Student: The patch we want to cover on this target is a helical surface crowded with charged and polar side chains, basic ones above all, with only a few greasy spots between them. A binder has to pair those charges and satisfy those polar groups, yet still find something to rest against. The target is Tho1, a protein from baker's yeast, and the binder is a nanobody.
Target sequence: GSALSPEEIKAKALDLLNKKLHRANKFGQDQADIDSLQRQINRVEKFGVDLNSKLAEELGLVSRKNE
Starting nanobody: QVQLVESGGGLVQAGGSLRLSCAASGSTFSDATMGWYRQAPGKQRELVATITPSGLTFYADSVKGRFTISRDNAKNTVYLQMNSLKPEDTAVYYCRHLSTTYYGSTFYWGQGTQVTVSS

Backbone model:
């Protein structure tokens, strides 16, 4: 139905994060930004997406006001 | 707690190939995101490639199509196959192990292996 499986959610999250990582590397963002993205990738890979996170909001998994 | 030993670097002519290896010991390898970084003289260290526990890969634009990252969890080893090497690939290449626990994430770095590509 309307819910994605845990595996589908994880795949979408990793795709988004890898695109952010690619952009950060292409545009020369500092190592701290790259490290933060790598930590998020590893955490999503290992534990899935936290529905209380900004990442879940970016993916459209939660319906709450953003600001 | 995690030790990383790189090997496979050396001097190679432009257009040539090298395969880097990074053997890990200590913490669980199969749960870690592994990566290769490089640092050329006078430049900041940059990400080259990463591979997640499930095998999802990322490559910097400058190496896409020429380099391939892979892992062998049975041997606790990550590899970087470098083809069509260019002088601008000259750098010290570092292996990185990203470990994540309930309490946070930690990076572990190797000592680096020199890759020199002559024109």
């Amino acid at each position: 139905g309307s819910a994605l499986s845990p595996e589908e959610i994880k795949a979408k999250a990793l795709d988004l994060l890898n695109k952010k990582l690619h952009r950060a590397n292409k545009f020369g963002q500092d190592q701290a930004d790259i490290d933060s993205l790598q930590r998020q990738i590893n955490r999503v890979e290992k534990f899935g997406v936290d529905l209380n996170s900004k990442l879940a909001e970016e993916l459209g998994l939660v319906s709450r006001k953003n600001e | 707690q995690v030790q990383l030993v790189e090997s496979g670097g050396g001097l190679v002519q432009a257009g040539g190939s090298l395969r880097l290896s990074c053997a890990a010991s200590g913490s669980t390898f199969s749960d870690a995101t592994m990566g290769w970084y490089r640092q050329a003289p006078g430049k900041q260290r940059e990400l080259v490639a990463t591979i997640t526990p499930s095998g999802l890969t990322f490559y910097a634009d400058s190496v896409k199509g020429r380099f391939t990252i892979s892992r062998d969890n049975a041997k606790n080893t990550v590899y970087l196959q470098m083809n069509s090497l260019k002088p601008e690939d000259t750098a010290v290449y570092y292996c990185r192990h990203l470990s994540t626990t309930y309490y946070g994430s930690t990076f572990y770095w190797g000592q680096g292996t020199q890759v020199t590509v002559s024109s």
How does the starting design meet that surface?

Tutor: Mostly through its second and third CDR loops. In CDR2, the binder's T52 and S54 hydrogen-bond to the target's E45, while F58 lies against L21, H22 and N25. In CDR3, R96 forms a salt bridge with D35, L98 covers Q38, R39 and N42, and T100 and T101 bond to the helix around N42, R43 and K46. Numbering runs straight along each chain, not by an antibody scheme. Every effect we discuss comes from how a structure prediction model scores the interface, and the structures are modelled too; nothing here is measured.

Student: Take the double mutant S54P, T101V first. S54 is in CDR2 and T101 in CDR3. What happens?

Tutor: It comes out far behind the reference in the prediction, so the starting design stays. S54 hydrogen-bonds to the target's E45, and T101 uses its backbone to bond to R43. The model can't place either new residue reliably. Proline is rigid and its side chain can't hydrogen-bond, which may cost the E45 contact, but the pair can't be split into separate effects.

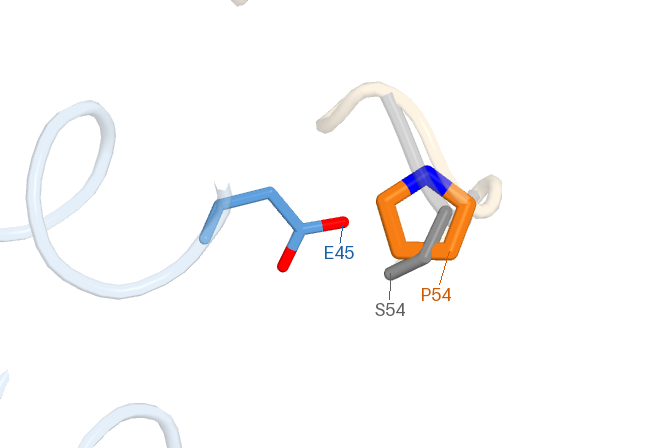
S54P beside the target's E45, with the old side chain in gray, the new one in orange and target residues in blue, laid onto the earlier design's pose. Here and below, any dashes link polar atoms that lie close in one sampled model; the text counts only contacts that most of the models share.

Student: Next is S99R, in CDR3. S99 only grazes the target's N42. Does a longer, charged side chain help?

Tutor: In the prediction this mutant is far behind, and the reference is unchanged. No dependable position emerges for R99. A likely reason is charge: this stretch of the target is rich in basic residues, K46 among them, and arginine adds another positive group.

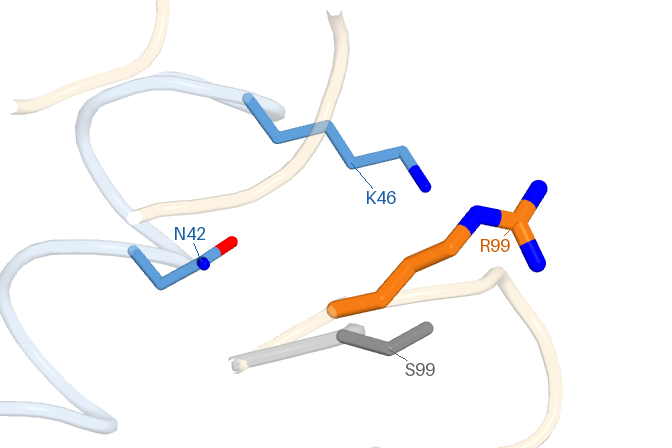
S99R near the target's N42 and K46, laid onto the earlier design's pose.

Student: What about D31R with R96H? One is in CDR1, the other in CDR3.

Tutor: Far behind again, so neither mutation is kept. D31 sits at the edge of the contact, near the target's K46, while R96 holds the salt bridge to D35 and a hydrogen bond to Q38. The modelled pose is too uncertain to show what replaces them. Histidine is shorter than arginine and often uncharged, so a weakened pairing with D35 is plausible, though D31R may contribute too.

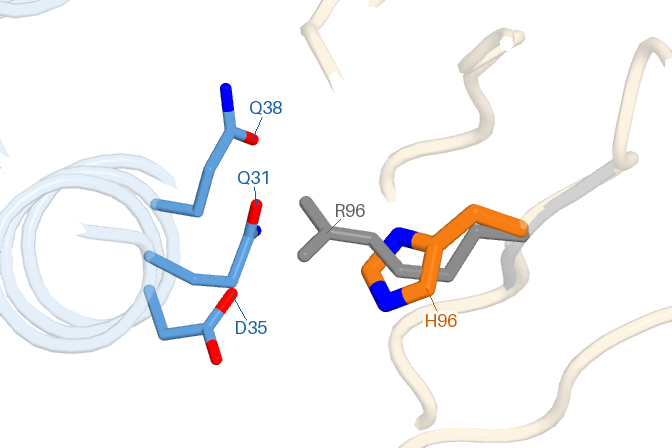
R96H near the target's Q31, D35 and Q38, laid onto the earlier design's pose.

Student: Now F58Q with T100D. This swaps an aromatic ring in CDR2 for an amide and a CDR3 threonine for an acid.

Tutor: This mutant draws level with the reference, which stays as it is. Q58 still touches L21 and H22 and gains a hydrogen bond to the backbone of N18, but leaves N25. D100 keeps its bond to N42 and adds a salt bridge to R43, while the backbone bond to K46 disappears. Perhaps the polar gains roughly offset what is lost.

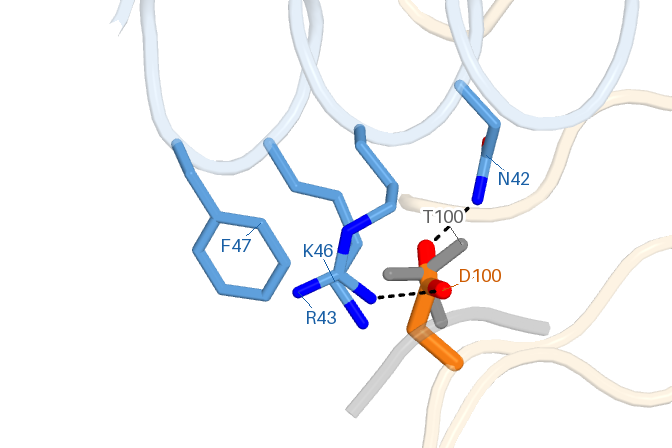
T100D near the target's N42, R43, K46 and F47.

Student: And L56Q alone? L56 is a CDR2 leucine at the margin, near the target's L14 and N18.

Tutor: It comes out far behind, and the leucine stays. The contact is slight to begin with, and the model offers no trustworthy placement for Q56. Glutamine is polar where leucine is greasy, which may suit the neighbourhood of L14 poorly, but such a light contact doesn't fully explain so large a drop.

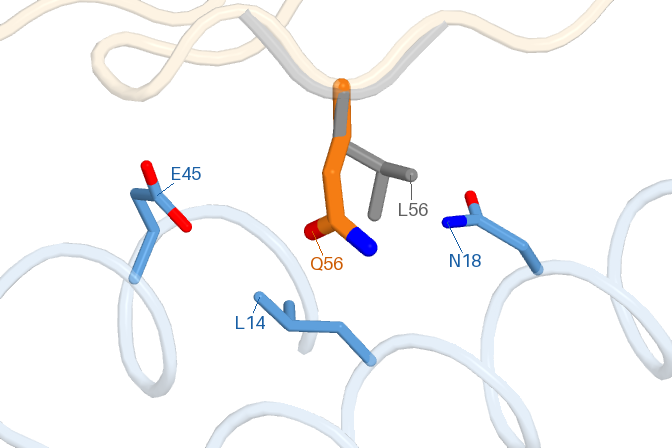
L56Q near the target's L14, N18 and E45, laid onto the earlier design's pose.

Student: Then L98V with S105R, both in CDR3. L98 covers Q38, R39 and N42, and S105 lies against R39.

Tutor: The prediction puts this pair far behind the reference, which is retained. Neither new side chain settles into a reliable position. S105R brings a positive charge up to the target's R39, so repulsion is a reasonable suspicion. Valine is also smaller than leucine, and nothing here separates the two.

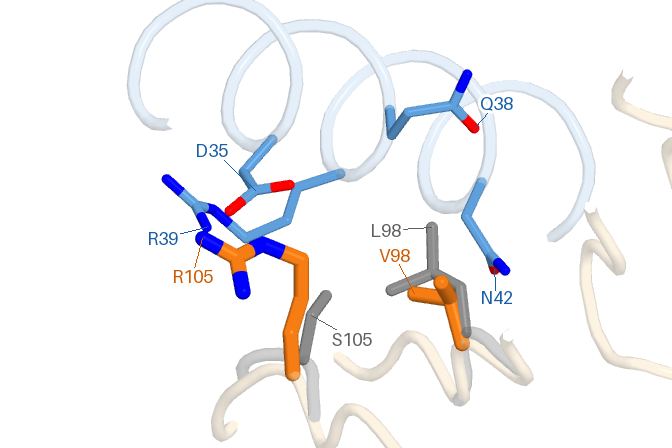
L98V and S105R near the target's D35, Q38, R39 and N42, laid onto the earlier design's pose.

Student: How does Y102W with S105K fare? Y102 lightly meets R43 and F47 from CDR3.

Tutor: Far behind, with the reference unchanged. S105 again faces R39, and lysine would set like charge against it. Tryptophan is also bulkier than tyrosine. With no dependable pose, the blame can't be assigned to one mutation or the other.

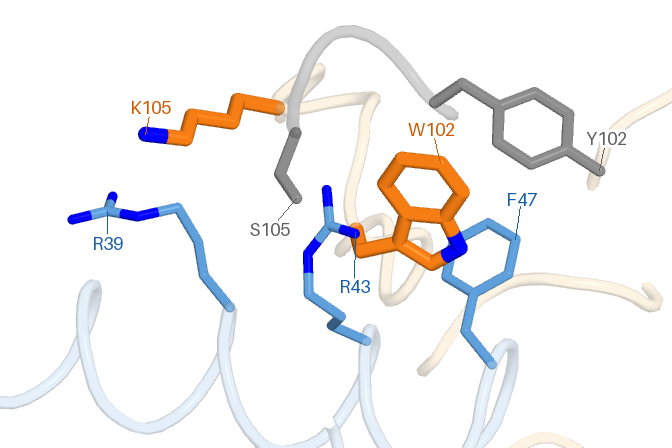
Y102W and S105K near the target's R39, R43 and F47, laid onto the earlier design's pose.

Student: Consider S54N with T101D, then, at the same two positions as the first mutant.

Tutor: This one comes out ahead, and both mutations are carried into the new reference. N54 now lies against E45 and bonds to it through its backbone, where S54 had a hydrogen bond only. D101 keeps the backbone bond to R43, and nearby T57 gains a backbone bond to N18. An acid amid basic target residues may help, but the two changes arrive together.

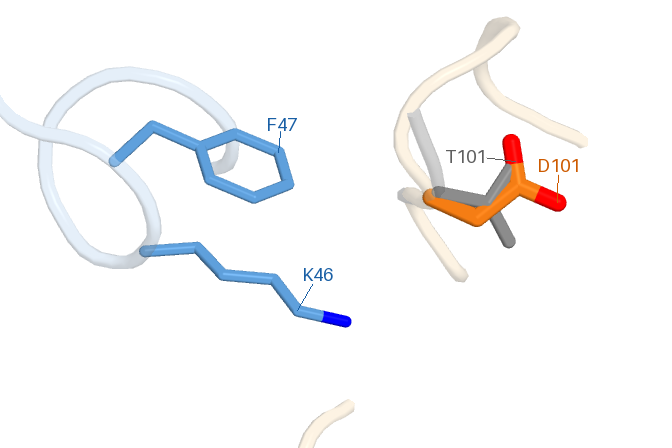
T101D near the target's K46 and F47.

Student: T52N is a single mutation in CDR2. T52 hydrogen-bonds to E45 and lies against it.

Tutor: It falls far behind the reference, so T52 remains. Asparagine can hydrogen-bond as well, so polarity alone doesn't account for the result. It is larger and lacks threonine's methyl group, and that may disturb a snug contact, but the model gives no clear position for N52 to check this.

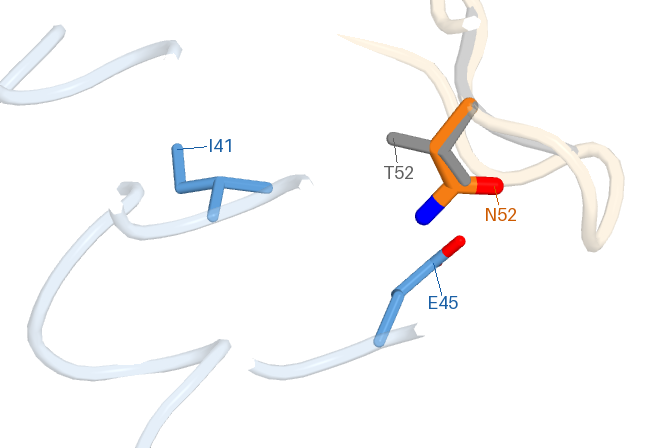
T52N near the target's I41 and E45, laid onto the earlier design's pose.

Student: What does T50I with R96T do? T50 in CDR2 just reaches Q38, and R96 is the partner of D35.

Tutor: The mutant lands far behind, and both original residues stay. Threonine has no charge, so T96 can't form a salt bridge with D35, which is the likeliest loss. The part played by T50I is unknown, since the pair is tested together and its pose is unreliable.

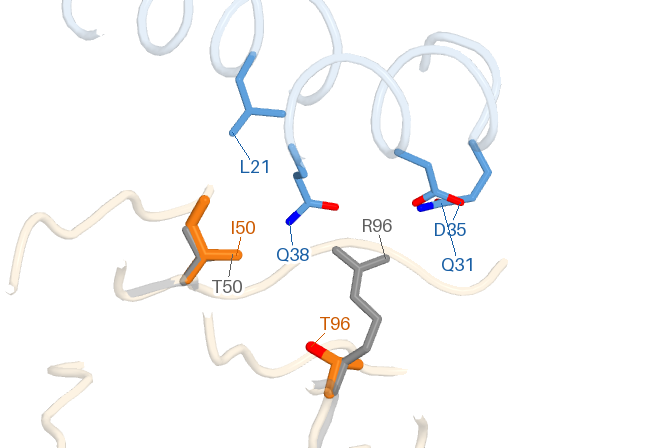
T50I and R96T near the target's L21, Q31, D35 and Q38, laid onto the earlier design's pose.

Student: Position 54 again, now N54R. The target has both E45 and K10 in that area.

Tutor: It comes out ahead in the prediction, and R54 joins the reference. The listed contacts are the same before and after: a backbone hydrogen bond to E45 and packing against it. They don't explain the gain by themselves. Arginine's positive charge near the acidic E45 is a plausible source, even with K10 close by.

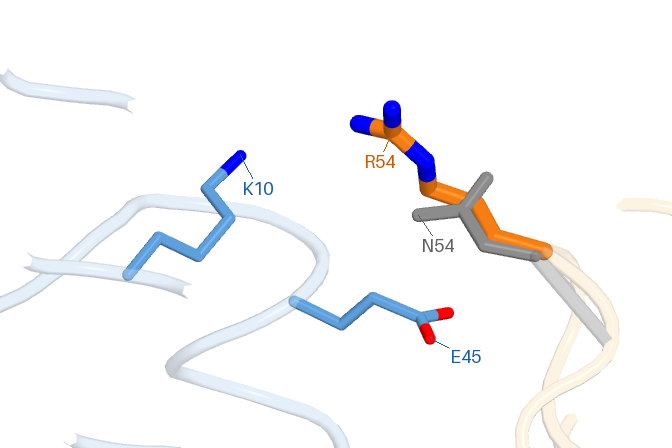
N54R near the target's K10 and E45.

Student: Next, T50V with F58N, both in CDR2. The aromatic ring at 58 gives way to a small amide.

Tutor: This pair is ahead as well, and both mutations are carried forward. N58 hydrogen-bonds to the side chains of N18 and H22 and to the backbone of N18, while still touching L21. V50 now grazes L21 as well as Q38. Around them, L47 moves onto N25 and L56 onto N18, though D61 no longer lies against H22. An amide probably suits this polar spot, but V50 may share the credit.

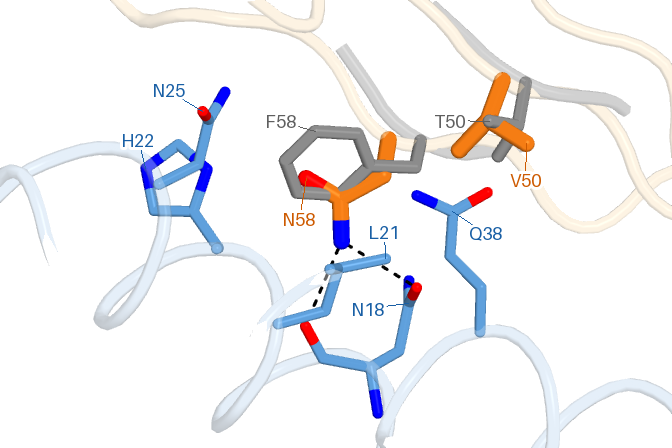
T50V and F58N near the target's N18, L21, H22, N25 and Q38.

Student: And V50N with D101E? One makes position 50 polar, and the other lengthens the acid at 101.

Tutor: Far behind, so V50 and D101 stay. V50 lightly touches L21 and Q38, and asparagine would put a polar group beside that leucine. D101 bonds to R43 through its backbone, and glutamate keeps the charge, so loss of charge isn't the explanation there. The model's pose is too unsure to say more.

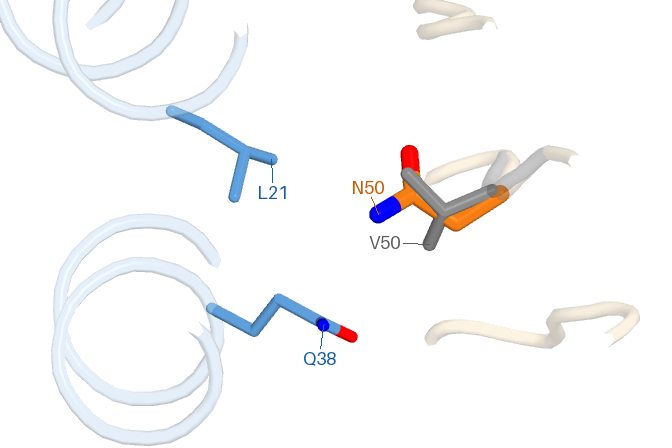
V50N near the target's L21 and Q38, laid onto the earlier design's pose.

Student: Y102W is tried by itself this time. In the current reference, Y102 lies against the target's F47.

Tutor: It comes out far behind the reference, which keeps its tyrosine. Both side chains are aromatic, so aromaticity isn't what differs. Tryptophan is larger and has no hydroxyl, and its bulk may not fit, although no reliable placement confirms that.

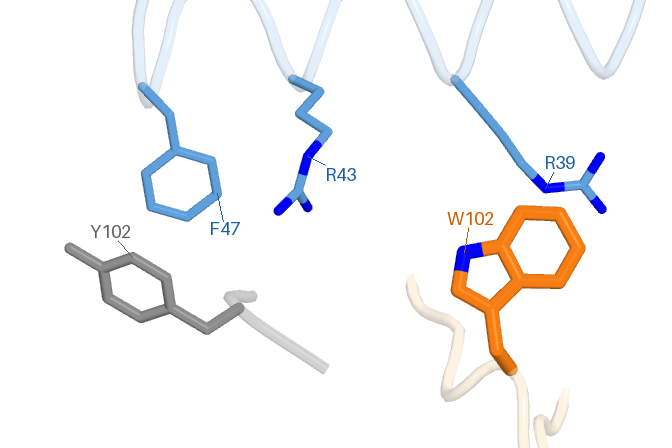
Y102W near the target's R39, R43 and F47, laid onto the earlier design's pose.

Student: What if N58 becomes an aromatic that can also hydrogen-bond, as in N58Y?

Tutor: The prediction places it far behind, and N58 is kept. Here the pose is readable: Y58 touches L21, H22 and N25 and bonds to N25, but every contact with N18 is gone. L47 and L56 also lose their places on N25 and N18. Tyrosine's bulk probably prevents the close polar fit that asparagine has.

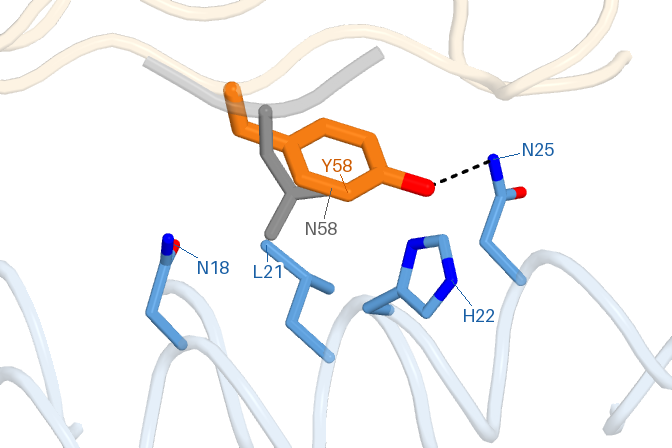
N58Y near the target's N18, L21, H22 and N25.

Student: D31S with T100I changes CDR1 and CDR3 together. T100 bonds to N42 and, through its backbone, to K46.

Tutor: Far behind the reference, so neither is adopted. Isoleucine can't make a side-chain hydrogen bond, so the link to N42 is probably lost. D31S also removes a negative charge near K46, and the two effects can't be told apart.

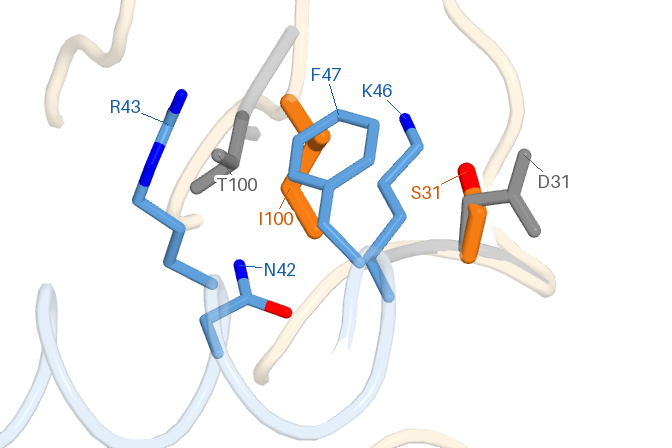
D31S and T100I near the target's N42, R43, K46 and F47, laid onto the earlier design's pose.

Student: N58S keeps position 58 polar but makes it smaller. Is that enough?

Tutor: It isn't, since the mutant comes out far behind and N58 remains. S58 only skims N18, L21 and H22, and its hydrogen bonds to them vanish. R96 also loses its bond to Q38. Serine is probably too short to do asparagine's work.

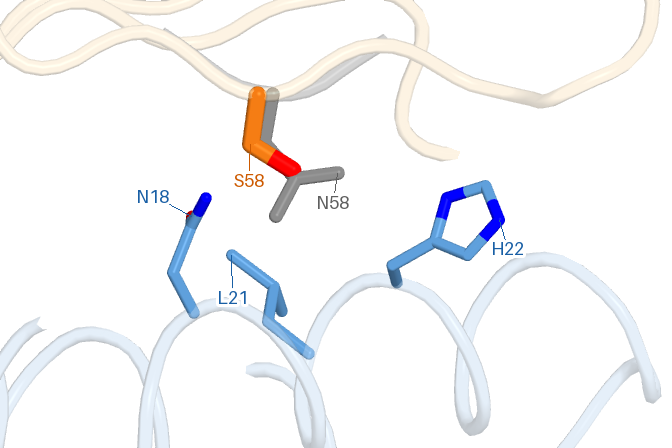
N58S near the target's N18, L21 and H22.

Student: How about D101S with Y102M, side by side in CDR3?

Tutor: Another mutant far behind, with the reference unchanged. Methionine is greasy but not aromatic, so it can't replace tyrosine's ring against F47 in kind. D101S also removes a negative charge from a basic neighbourhood. Either could matter, and the model places neither residue with confidence.

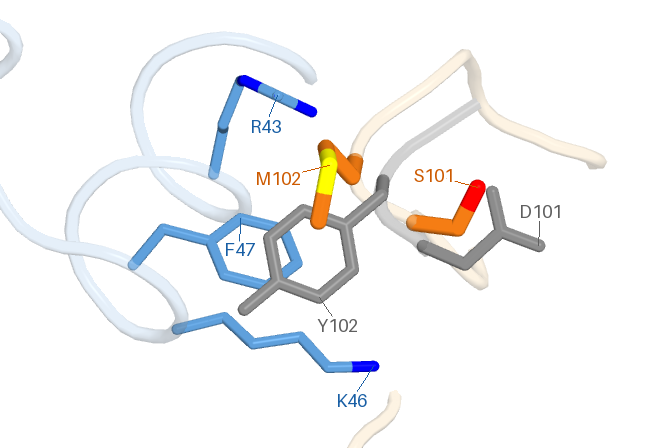
D101S and Y102M near the target's R43, K46 and F47, laid onto the earlier design's pose.

Student: And T33Y with T100E? T33 just reaches N42, and the acid at 100 would sit near R43 and K46.

Tutor: This comes out far behind too, so both threonines stay. The added negative charge looks suited to those basic residues, so charge doesn't explain the result. Both new side chains are much larger than threonine, and crowding is a fair guess, but no more than that.

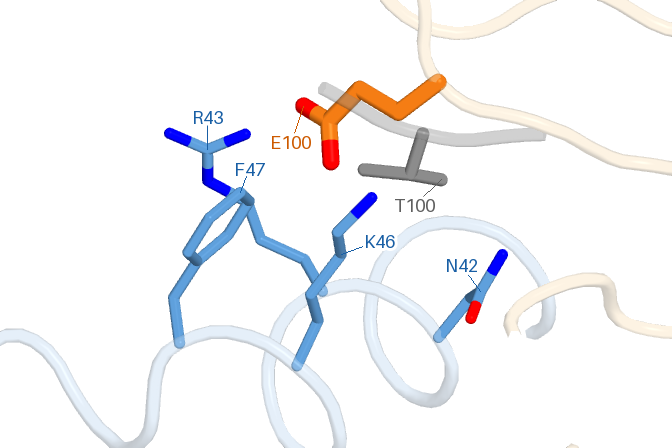
T100E near the target's N42, R43, K46 and F47, laid onto the earlier design's pose.

Student: So which design is the overall best, and what does it carry?

Tutor: The reference that came out of T50V with F58N. Relative to the start it carries T50V, S54R, F58N and T101D, and it is far ahead of the starting design in the prediction. The modelled interface is only moderately certain, and whether it binds in reality is unknown.
Final nanobody: QVQLVESGGGLVQAGGSLRLSCAASGSTFSDATMGWYRQAPGKQRELVAVITPRGLTNYADSVKGRFTISRDNAKNTVYLQMNSLKPEDTAVYYCRHLSTDYYGSTFYWGQGTQVTVSS

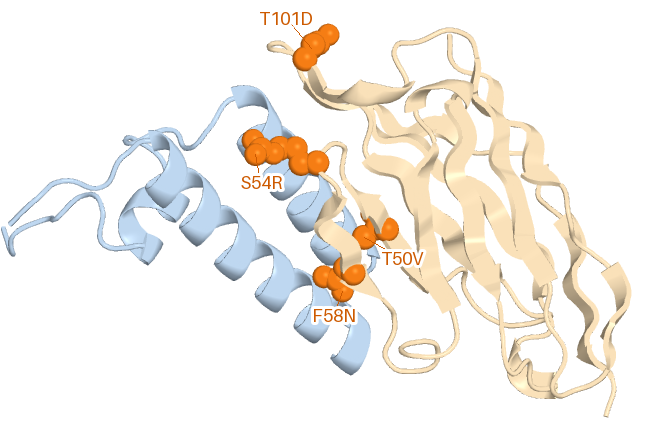
The whole final complex, with the target in pale blue, the binder in pale orange and the side chains that differ from the start as orange spheres.

Student: What does this target want from a binder, then?

Tutor: The predictions favor a polar, well-sized CDR2. Position 58 wants asparagine, which reaches N18 and H22; tyrosine and serine each fall far behind alone, and glutamine only draws level, in a pair. Position 54, beside E45, favors arginine over asparagine, while T52 should stay. Leucine at 56 is worth keeping, and valine suits 50, though its gain came with F58N.

In CDR3, keep R96 for D35; both replacements fail, though always with a partner mutation. Y102 belongs against F47, and tryptophan there fails even alone. T100 is the safest choice at its position, since aspartate only drew level in a pair. Aspartate at 101 looks favorable, with the doubt that it arrived alongside S54N. L98 and S105 are best left alone, though they were only tested in pairs.

What to avoid is extra positive charge facing R39, R43 and K46: S99R fails alone, and D31R, S105R and S105K fail in pairs. Arginine does suit position 54, where an acid is within reach. So match charge to the immediate neighbours, and don't assume that a bigger side chain makes a better contact.